# Fitting a nanobody to a helix-turn-helix regulator

The target is a helix-turn-helix transcriptional regulator from Anaerotignum, possibly a single domain of it. The binding site spans several helices and neighbouring loops, with a hydrophobic patch beside a polar stretch.

Target sequence: MFFFFFFWEFPNILSERLTHAMEKMNMDISTLALLANISPVTVQRWLSGEYEPRNKNLRAIAHVLNTSSSYLNGEVN

Starting binder, a 119-residue nanobody: QLQLVESGGGLVQAGGSLRLSCTASGRATYMGWFRQGPGKEREFVALINTDSGITYYADSVKGRFTISRDNAKNTLYLQMNSLKSEDTAVYYCAANRVTRPGGPSDIYWGKGTRVTVSS

Predicted complex (target, then binder):
Amino acid sequence: MFFFFFFWEFPNILSERLTHAMEKMNMDISTLALLANISPVTVQRWLSGEYEPRNKNLRAIAHVLNTSSSYLNGEVN
Amino acid sequence: QLQLVESGGGLVQAGGSLRLSCTASGRATYMGWFRQGPGKEREFVALINTDSGITYYADSVKGRFTISRDNAKNTLYLQMNSLKSEDTAVYYCAANRVTRPGGPSDIYWGKGTRVTVSS
């Protein structure tokens, strides 16, 4: 007997949407960090749910990933 | 193991044009160009997603440089127009193979080709 852990696959909506956008672009952490001018450690922390990007960085990664800030932060589908 | 061989570097007058080529021994996920000018660290120039064709450029080269790729030949190009003295650098072809998104990737570098822009 096991607890269901499906809702623990992603720490939050940003982590889930960022992962999805990176999968769509076949983009690794180092490439996203390079193109958005952000450290790779910061991107790792967003993916792990430790921090969420503020508006400036959210717009930068949305631009690089060819998506919107509203999608990444869960405001739209 | 991915091999990258650049060509097309040389001496050109300011305002001129030059086209760099990079031949890859196999397929890569992203391919691009970096450069290292005299007394400077290596800096990003341009990148292309080899599947979608989406391109990215450093602000310093937007509107002047165009990255493109010939899929049939595994050849990457950098068309450099309106060249300036500050474009003088060794230009490196780079490629990665992304094993999984959000994960590590192997990065491969060419030996570089020198571009000198004279006034």

All structures and binding changes here are computed, not measured. Numbering is sequential along each chain, with no antibody scheme, and residues belong to the binder unless marked as the target's. Each mutant is built from and compared with the template, the best design so far.

## The hydrophobic patch and its rim

The first mutant combines M31I and I54N. M31 has no stable target contact, while I54 rests against target M25. With both mutations in place, predicted binding falls sharply, and no reliable bound arrangement emerges. Polar asparagine may suit methionine poorly, though either mutation could be responsible.

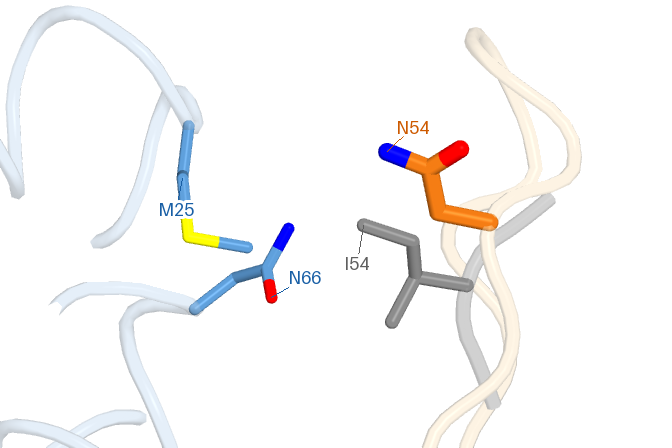
I54N near target M25 and N66, with the old side chain gray, the new one orange and target residues blue. Here and below, any dashes link polar atoms that lie close in one sampled model; the discussion ignores those that don't recur across predictions.

Next come Y56A and G102L. Y56 touches target L35 and V64 and hydrogen-bonds to the latter's backbone, while G102 shares a backbone hydrogen bond with target M27. In the model, the pair appears to compromise binding severely. Its placement is uncertain, but alanine may leave a gap and leucine may crowd the loop.

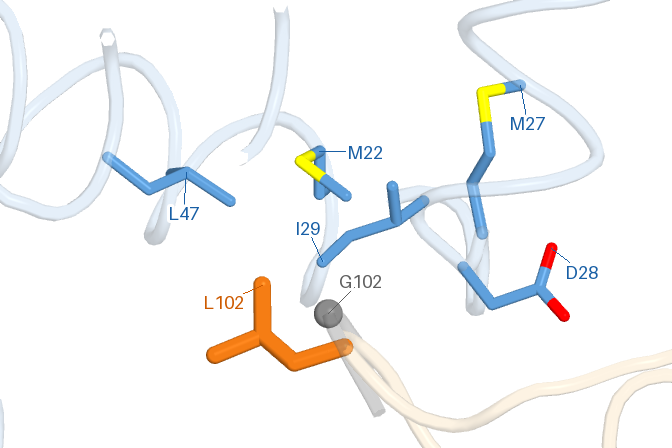
G102L near target M22, M27, D28 and I29.

Y30F and V98A trim two side chains. Y30 contacts target M27 and hydrogen-bonds to the backbone of target M25, and V98 leans on target D28. Predicted engagement wanes greatly, leaving no dependable complex. The missing tyrosine hydroxyl or alanine's shorter reach could explain it.

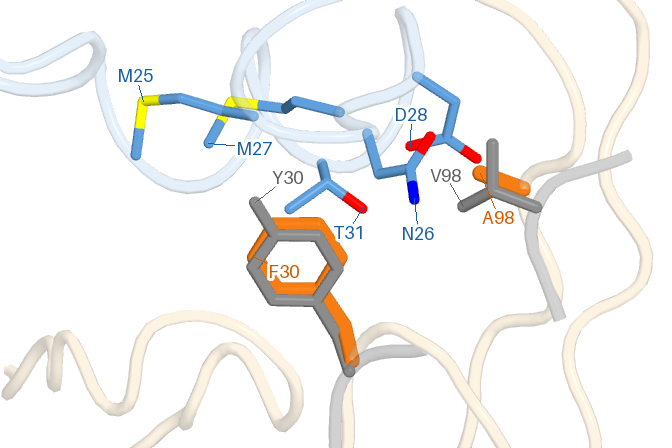
Y30F and V98A near target M25, M27 and D28.

M31I returns with G102P, replacing the glycine bonded to target M27. The modelled interface is likely worse than the template's. I31 makes no lasting contact, while P102 touches target T19, M22 and L47 and pairs its backbone with target I29. These added contacts do not explain the decline.

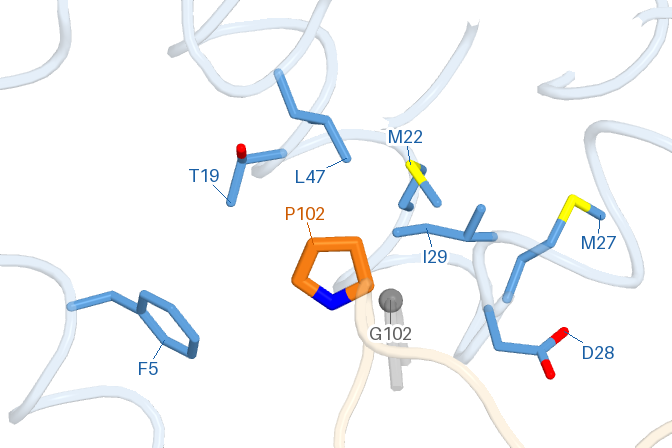
G102P near target T19, M22, I29 and L47.

I54F enlarges the residue against target M25, and G103R replaces a glycine that grazes target D28 and I29. Put simply, this binder is expected to stick far less tightly. It has no clear docking position, perhaps because one of the larger side chains fits poorly.

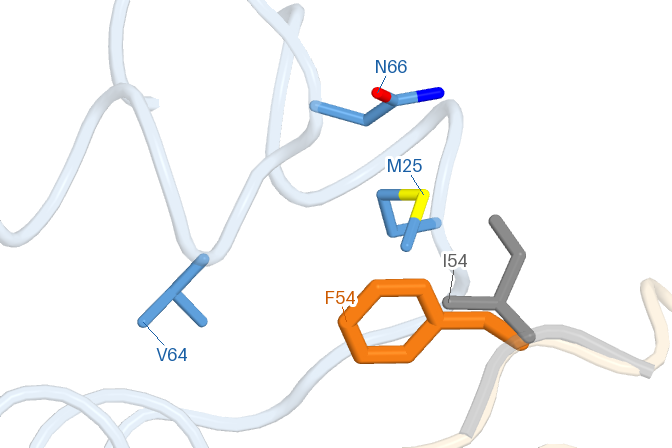
I54F overlaid on the template's pose, near target M25, V64 and N66.

N49L alone replaces an amide that hydrogen-bonds to the backbone of target M25. With leucine there, computed binding drops steeply, and the complex is poorly defined. Leucine is similar in size but its side chain cannot hydrogen-bond, suggesting that the polar link matters.

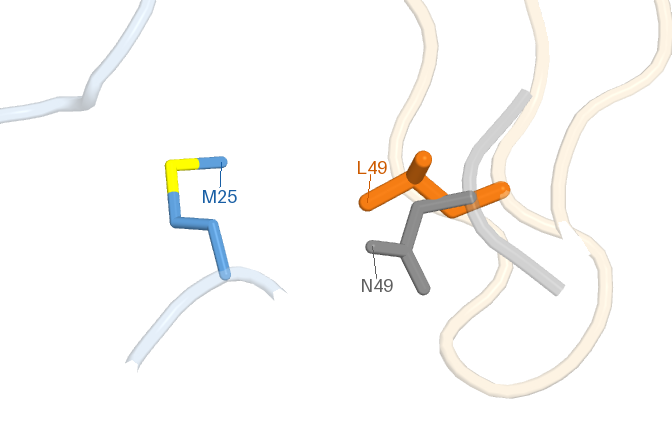
N49L beside target M25.

L47I and Y56R alter two residues touching target L35, with Y56 also holding target V64. The prediction is that they badly compromise binding. No convincing fit emerges. Arginine's charge probably suits this greasy patch poorly, and isoleucine's different branching may also interfere.

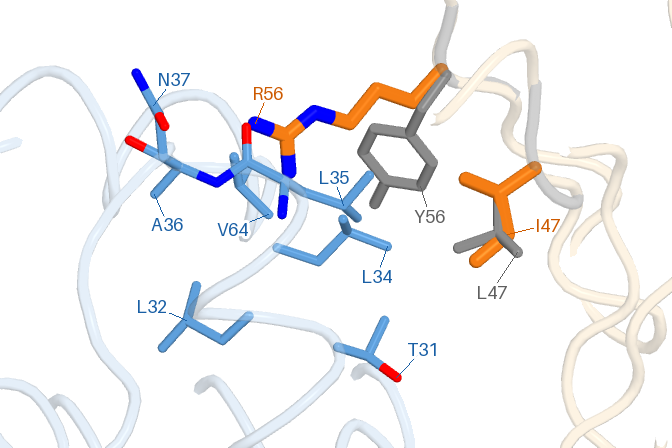
Y56R and L47I overlaid on the template's pose, near target L34, L35 and V64.

## Along the target's connecting loop

Y30F now accompanies V98T, changing the residues against target M25, M27 and D28. Modelled engagement weakens greatly, with no settled placement. Threonine roughly preserves valine's shape, which casts suspicion on the lost Y30 hydroxyl without isolating it.

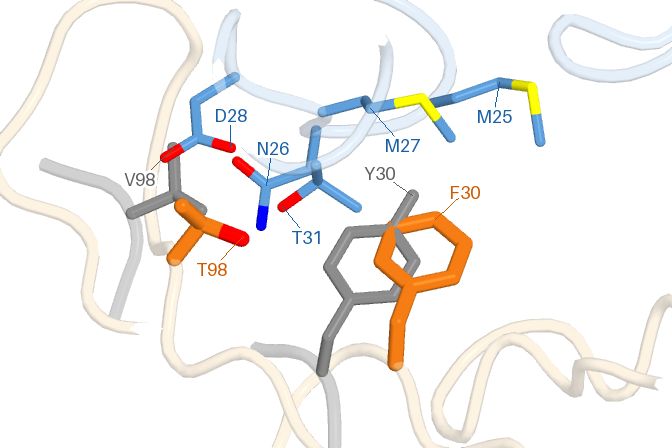
Y30F and V98T near target M25, M27 and D28.

I54N and V98I change the contacts with target M25 and D28, respectively. The predicted interface is likely far worse than the template's, and its geometry is unresolved. Both mutants carrying I54N fare badly, consistent with a preference for a hydrophobic residue there.

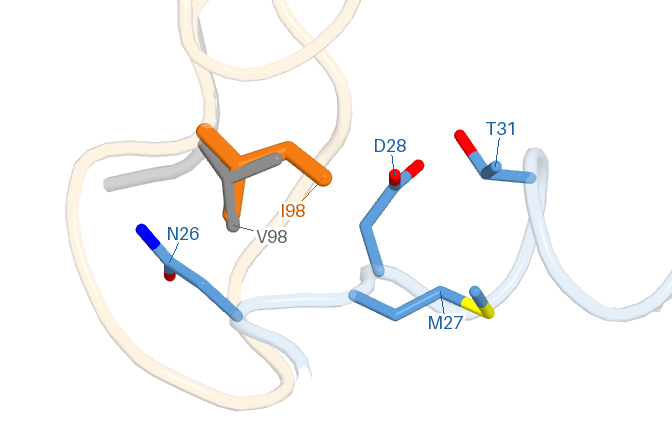
V98I overlaid on the template's pose, near target N26 and D28.

N49I replaces the amide bonded to target M25, while V98H replaces the valine against target D28. This binder is predicted to hold much less tightly, and it cannot be placed reliably. As with N49L, losing the hydrogen bond is a plausible cause, although histidine may contribute.

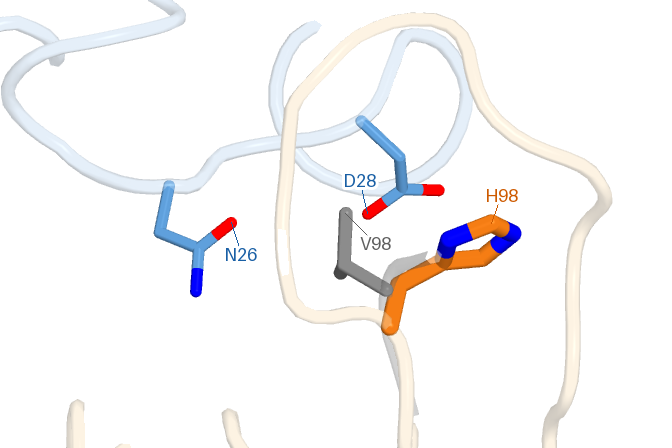
V98H overlaid on the template's pose, near target N26 and D28.

N96K and G103Y both sit in CDR3, the nanobody's third binding loop. N96 hydrogen-bonds to target D28 and T31, and G103 skims target D28 and I29. With the pair in place, predicted binding rises, and this mutant becomes the template. K96 forms a salt bridge with target D28 and hydrogen-bonds to target S30 and T31, while Y103 only brushes target D28. Pairing opposite charges is an attractive explanation, but neither mutation is tested alone.

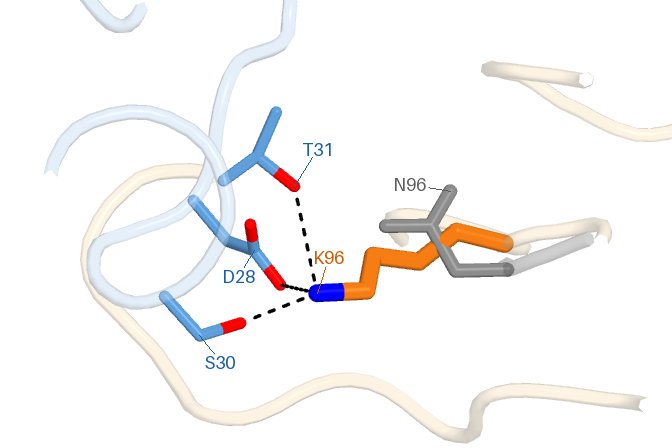
N96K near target D28, S30 and T31.

## The patch and the tip of CDR3

Y56I removes the ring against target L35 and V64, and P101G removes a proline now touching target E23 and N26. In the model, binding appears heavily impaired, with no trustworthy arrangement. Isoleucine cannot supply tyrosine's hydrogen bond, and glycine may make the loop too flexible.

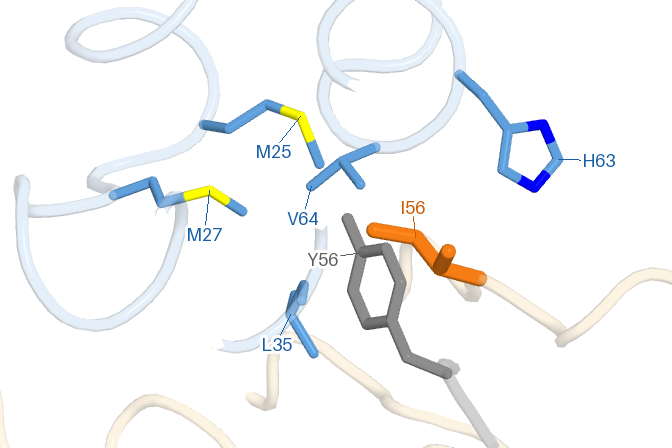
Y56I near target L35 and V64.

Y56S changes that same tyrosine, alongside G102K at a glycine now only loosely touching target M22, M27, D28 and I29. Computed engagement fades sharply, and the binder's position is unclear. Serine keeps a hydroxyl but probably lacks the reach, while lysine may crowd the turn.

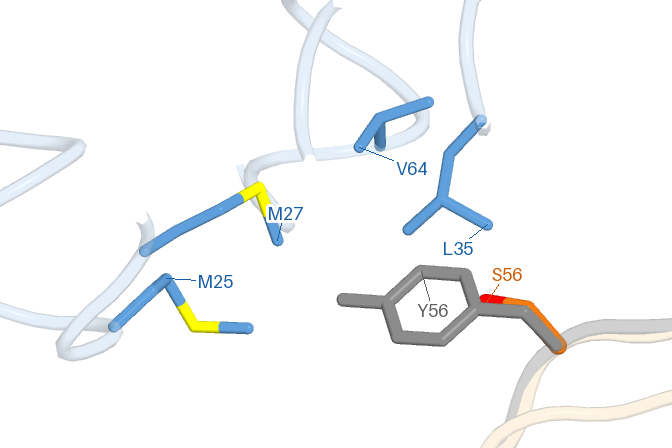
Y56S overlaid on the template's pose, near target L35 and V64.

Y30F is paired with P101H, altering the tyrosine on target M25 and M27 and the proline on target E23 and N26. The modelled interface is likely much poorer than the template's. All three Y30F mutants lack a well-defined complex, which points toward the hydroxyl, although each carries a second mutation.

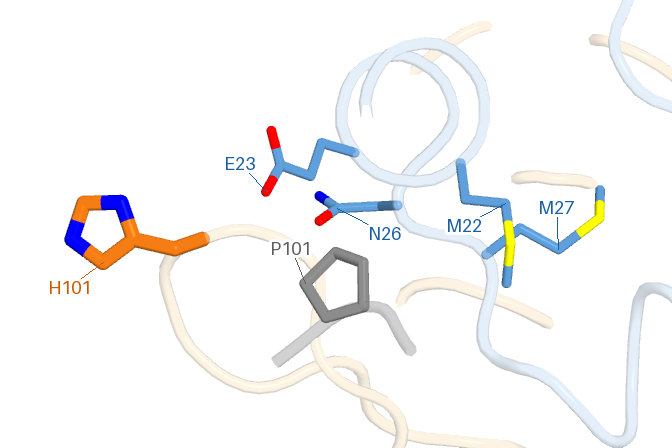
P101H overlaid on the template's pose, near target M22, E23 and N26.

## The flanks of CDR3 and nearby contacts

V98I and P104T sit near target D28, which V98 presses against and P104 only grazes. Together they are predicted to make the binder stick more tightly, and both join the template. I98 has no persistent contact, T104 lightly touches target D28 and S30, and the S105 backbone gains a hydrogen bond to target D28. The benefit may come from a shift in the loop, caused by either mutation or both.

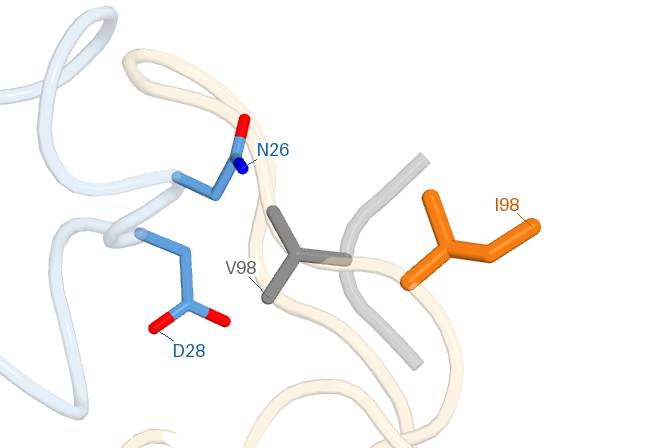
V98I near target N26 and D28.

I107F changes a residue with no stable hold on the target. With phenylalanine in place, computed binding rises, and the mutation is kept. F107 lies against target L34, and the S105 backbone gains a hydrogen bond to target S30. The larger ring probably reaches hydrophobic surface that isoleucine misses.

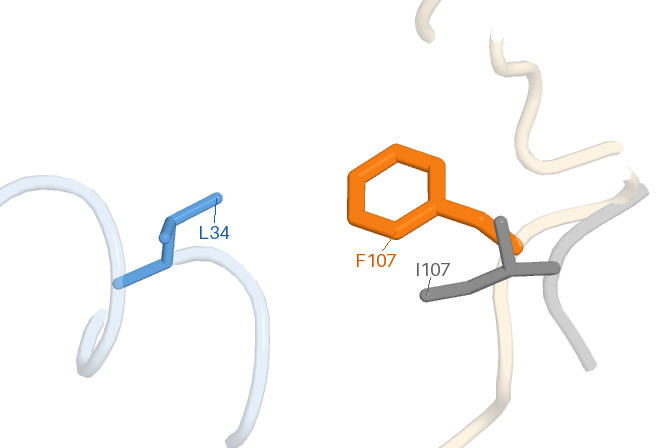
I107F beside target L34.

Y30L replaces the tyrosine holding target M25 and M27, while Y103V changes a residue whose backbone now pairs with target I29. By prediction, the combination appears to weaken binding. V103 keeps that backbone bond, and D51 gains a hydrogen bond to target N26, but L30 touches target T31 in place of its former partners. Docking is thus possible without Y30, though losing its contacts probably carries a cost.

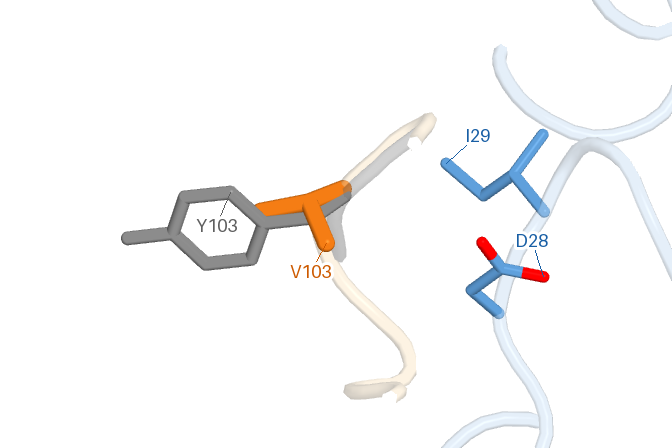
Y103V near target D28 and I29.

K96R swaps the lysine linking target D28, S30 and T31 for another positive residue. Predicted engagement wanes greatly. R96 keeps the salt bridge and the bond to target T31 but loses target S30. T99 releases target N26 and D28, and P101 leaves target M22, while Y30 and I98 gain contacts. Charge alone seems insufficient: arginine's broad tip may displace the loop.

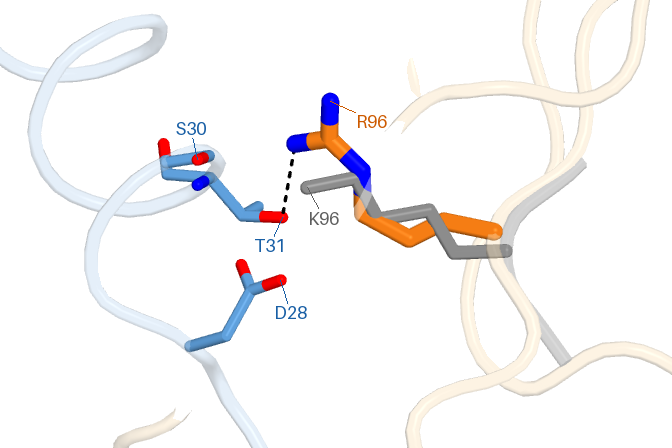
K96R near target D28, S30 and T31.

I54T and Y103F alter the isoleucine against target M25 and N66 and the tyrosine backbone-bonded to target I29. The computed interface is likely far worse than the template's. T54 retains only target M25, and F103 loses the backbone bond. I98 takes over from T99 beside target N26 and D28. Reduced packing and a shifted loop could both contribute.

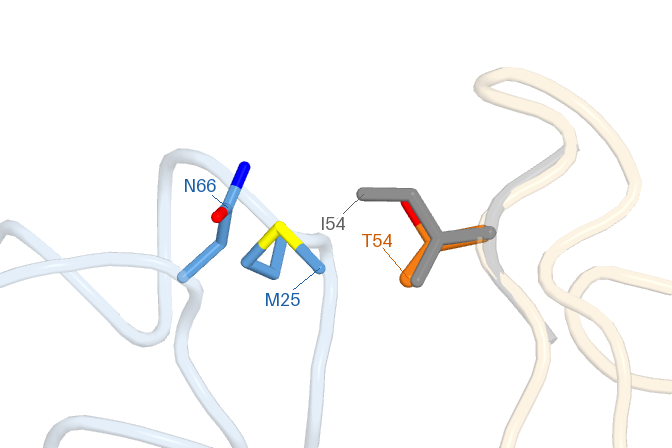
I54T near target M25 and N66.

## The whole interface

The best design is the I107F mutant, which also carries N96K, V98I, G103Y and P104T. It is predicted to bind far better than the starting nanobody, with a confidently modelled interface.

Final sequence: QLQLVESGGGLVQAGGSLRLSCTASGRATYMGWFRQGPGKEREFVALINTDSGITYYADSVKGRFTISRDNAKNTLYLQMNSLKSEDTAVYYCAAKRITRPGYTSDFYWGKGTRVTVSS

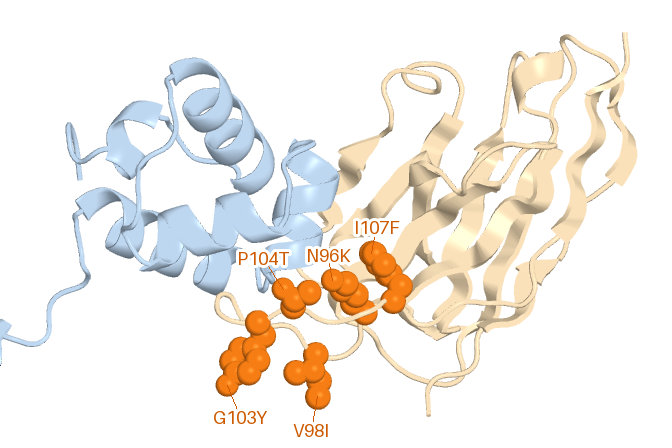
The final complex, with the target pale blue, the binder pale orange and side chains that differ from the start as orange spheres.

For this target, the predictions favor hydrophobic cover over target L34, L35 and V64, supplied by F34, F44, L47, Y56 and F107. They also favor side chains that hydrogen-bond to exposed backbone: Y30 and N49 for target M25, and Y56 for target V64. At position 54, isoleucine fares better than the polar or aromatic alternatives, all tested in pairs.

Around target D28, S30 and T31, the favored arrangement is lysine at 96, supported by a loop that lets T99, Y103 and S105 form hydrogen bonds while P101 rests on target M22 and E23. The clearest changes to avoid are leucine at 49 and arginine at 96. With less certainty, the paired mutations also argue against replacing Y30, Y56 or P101, or enlarging G102.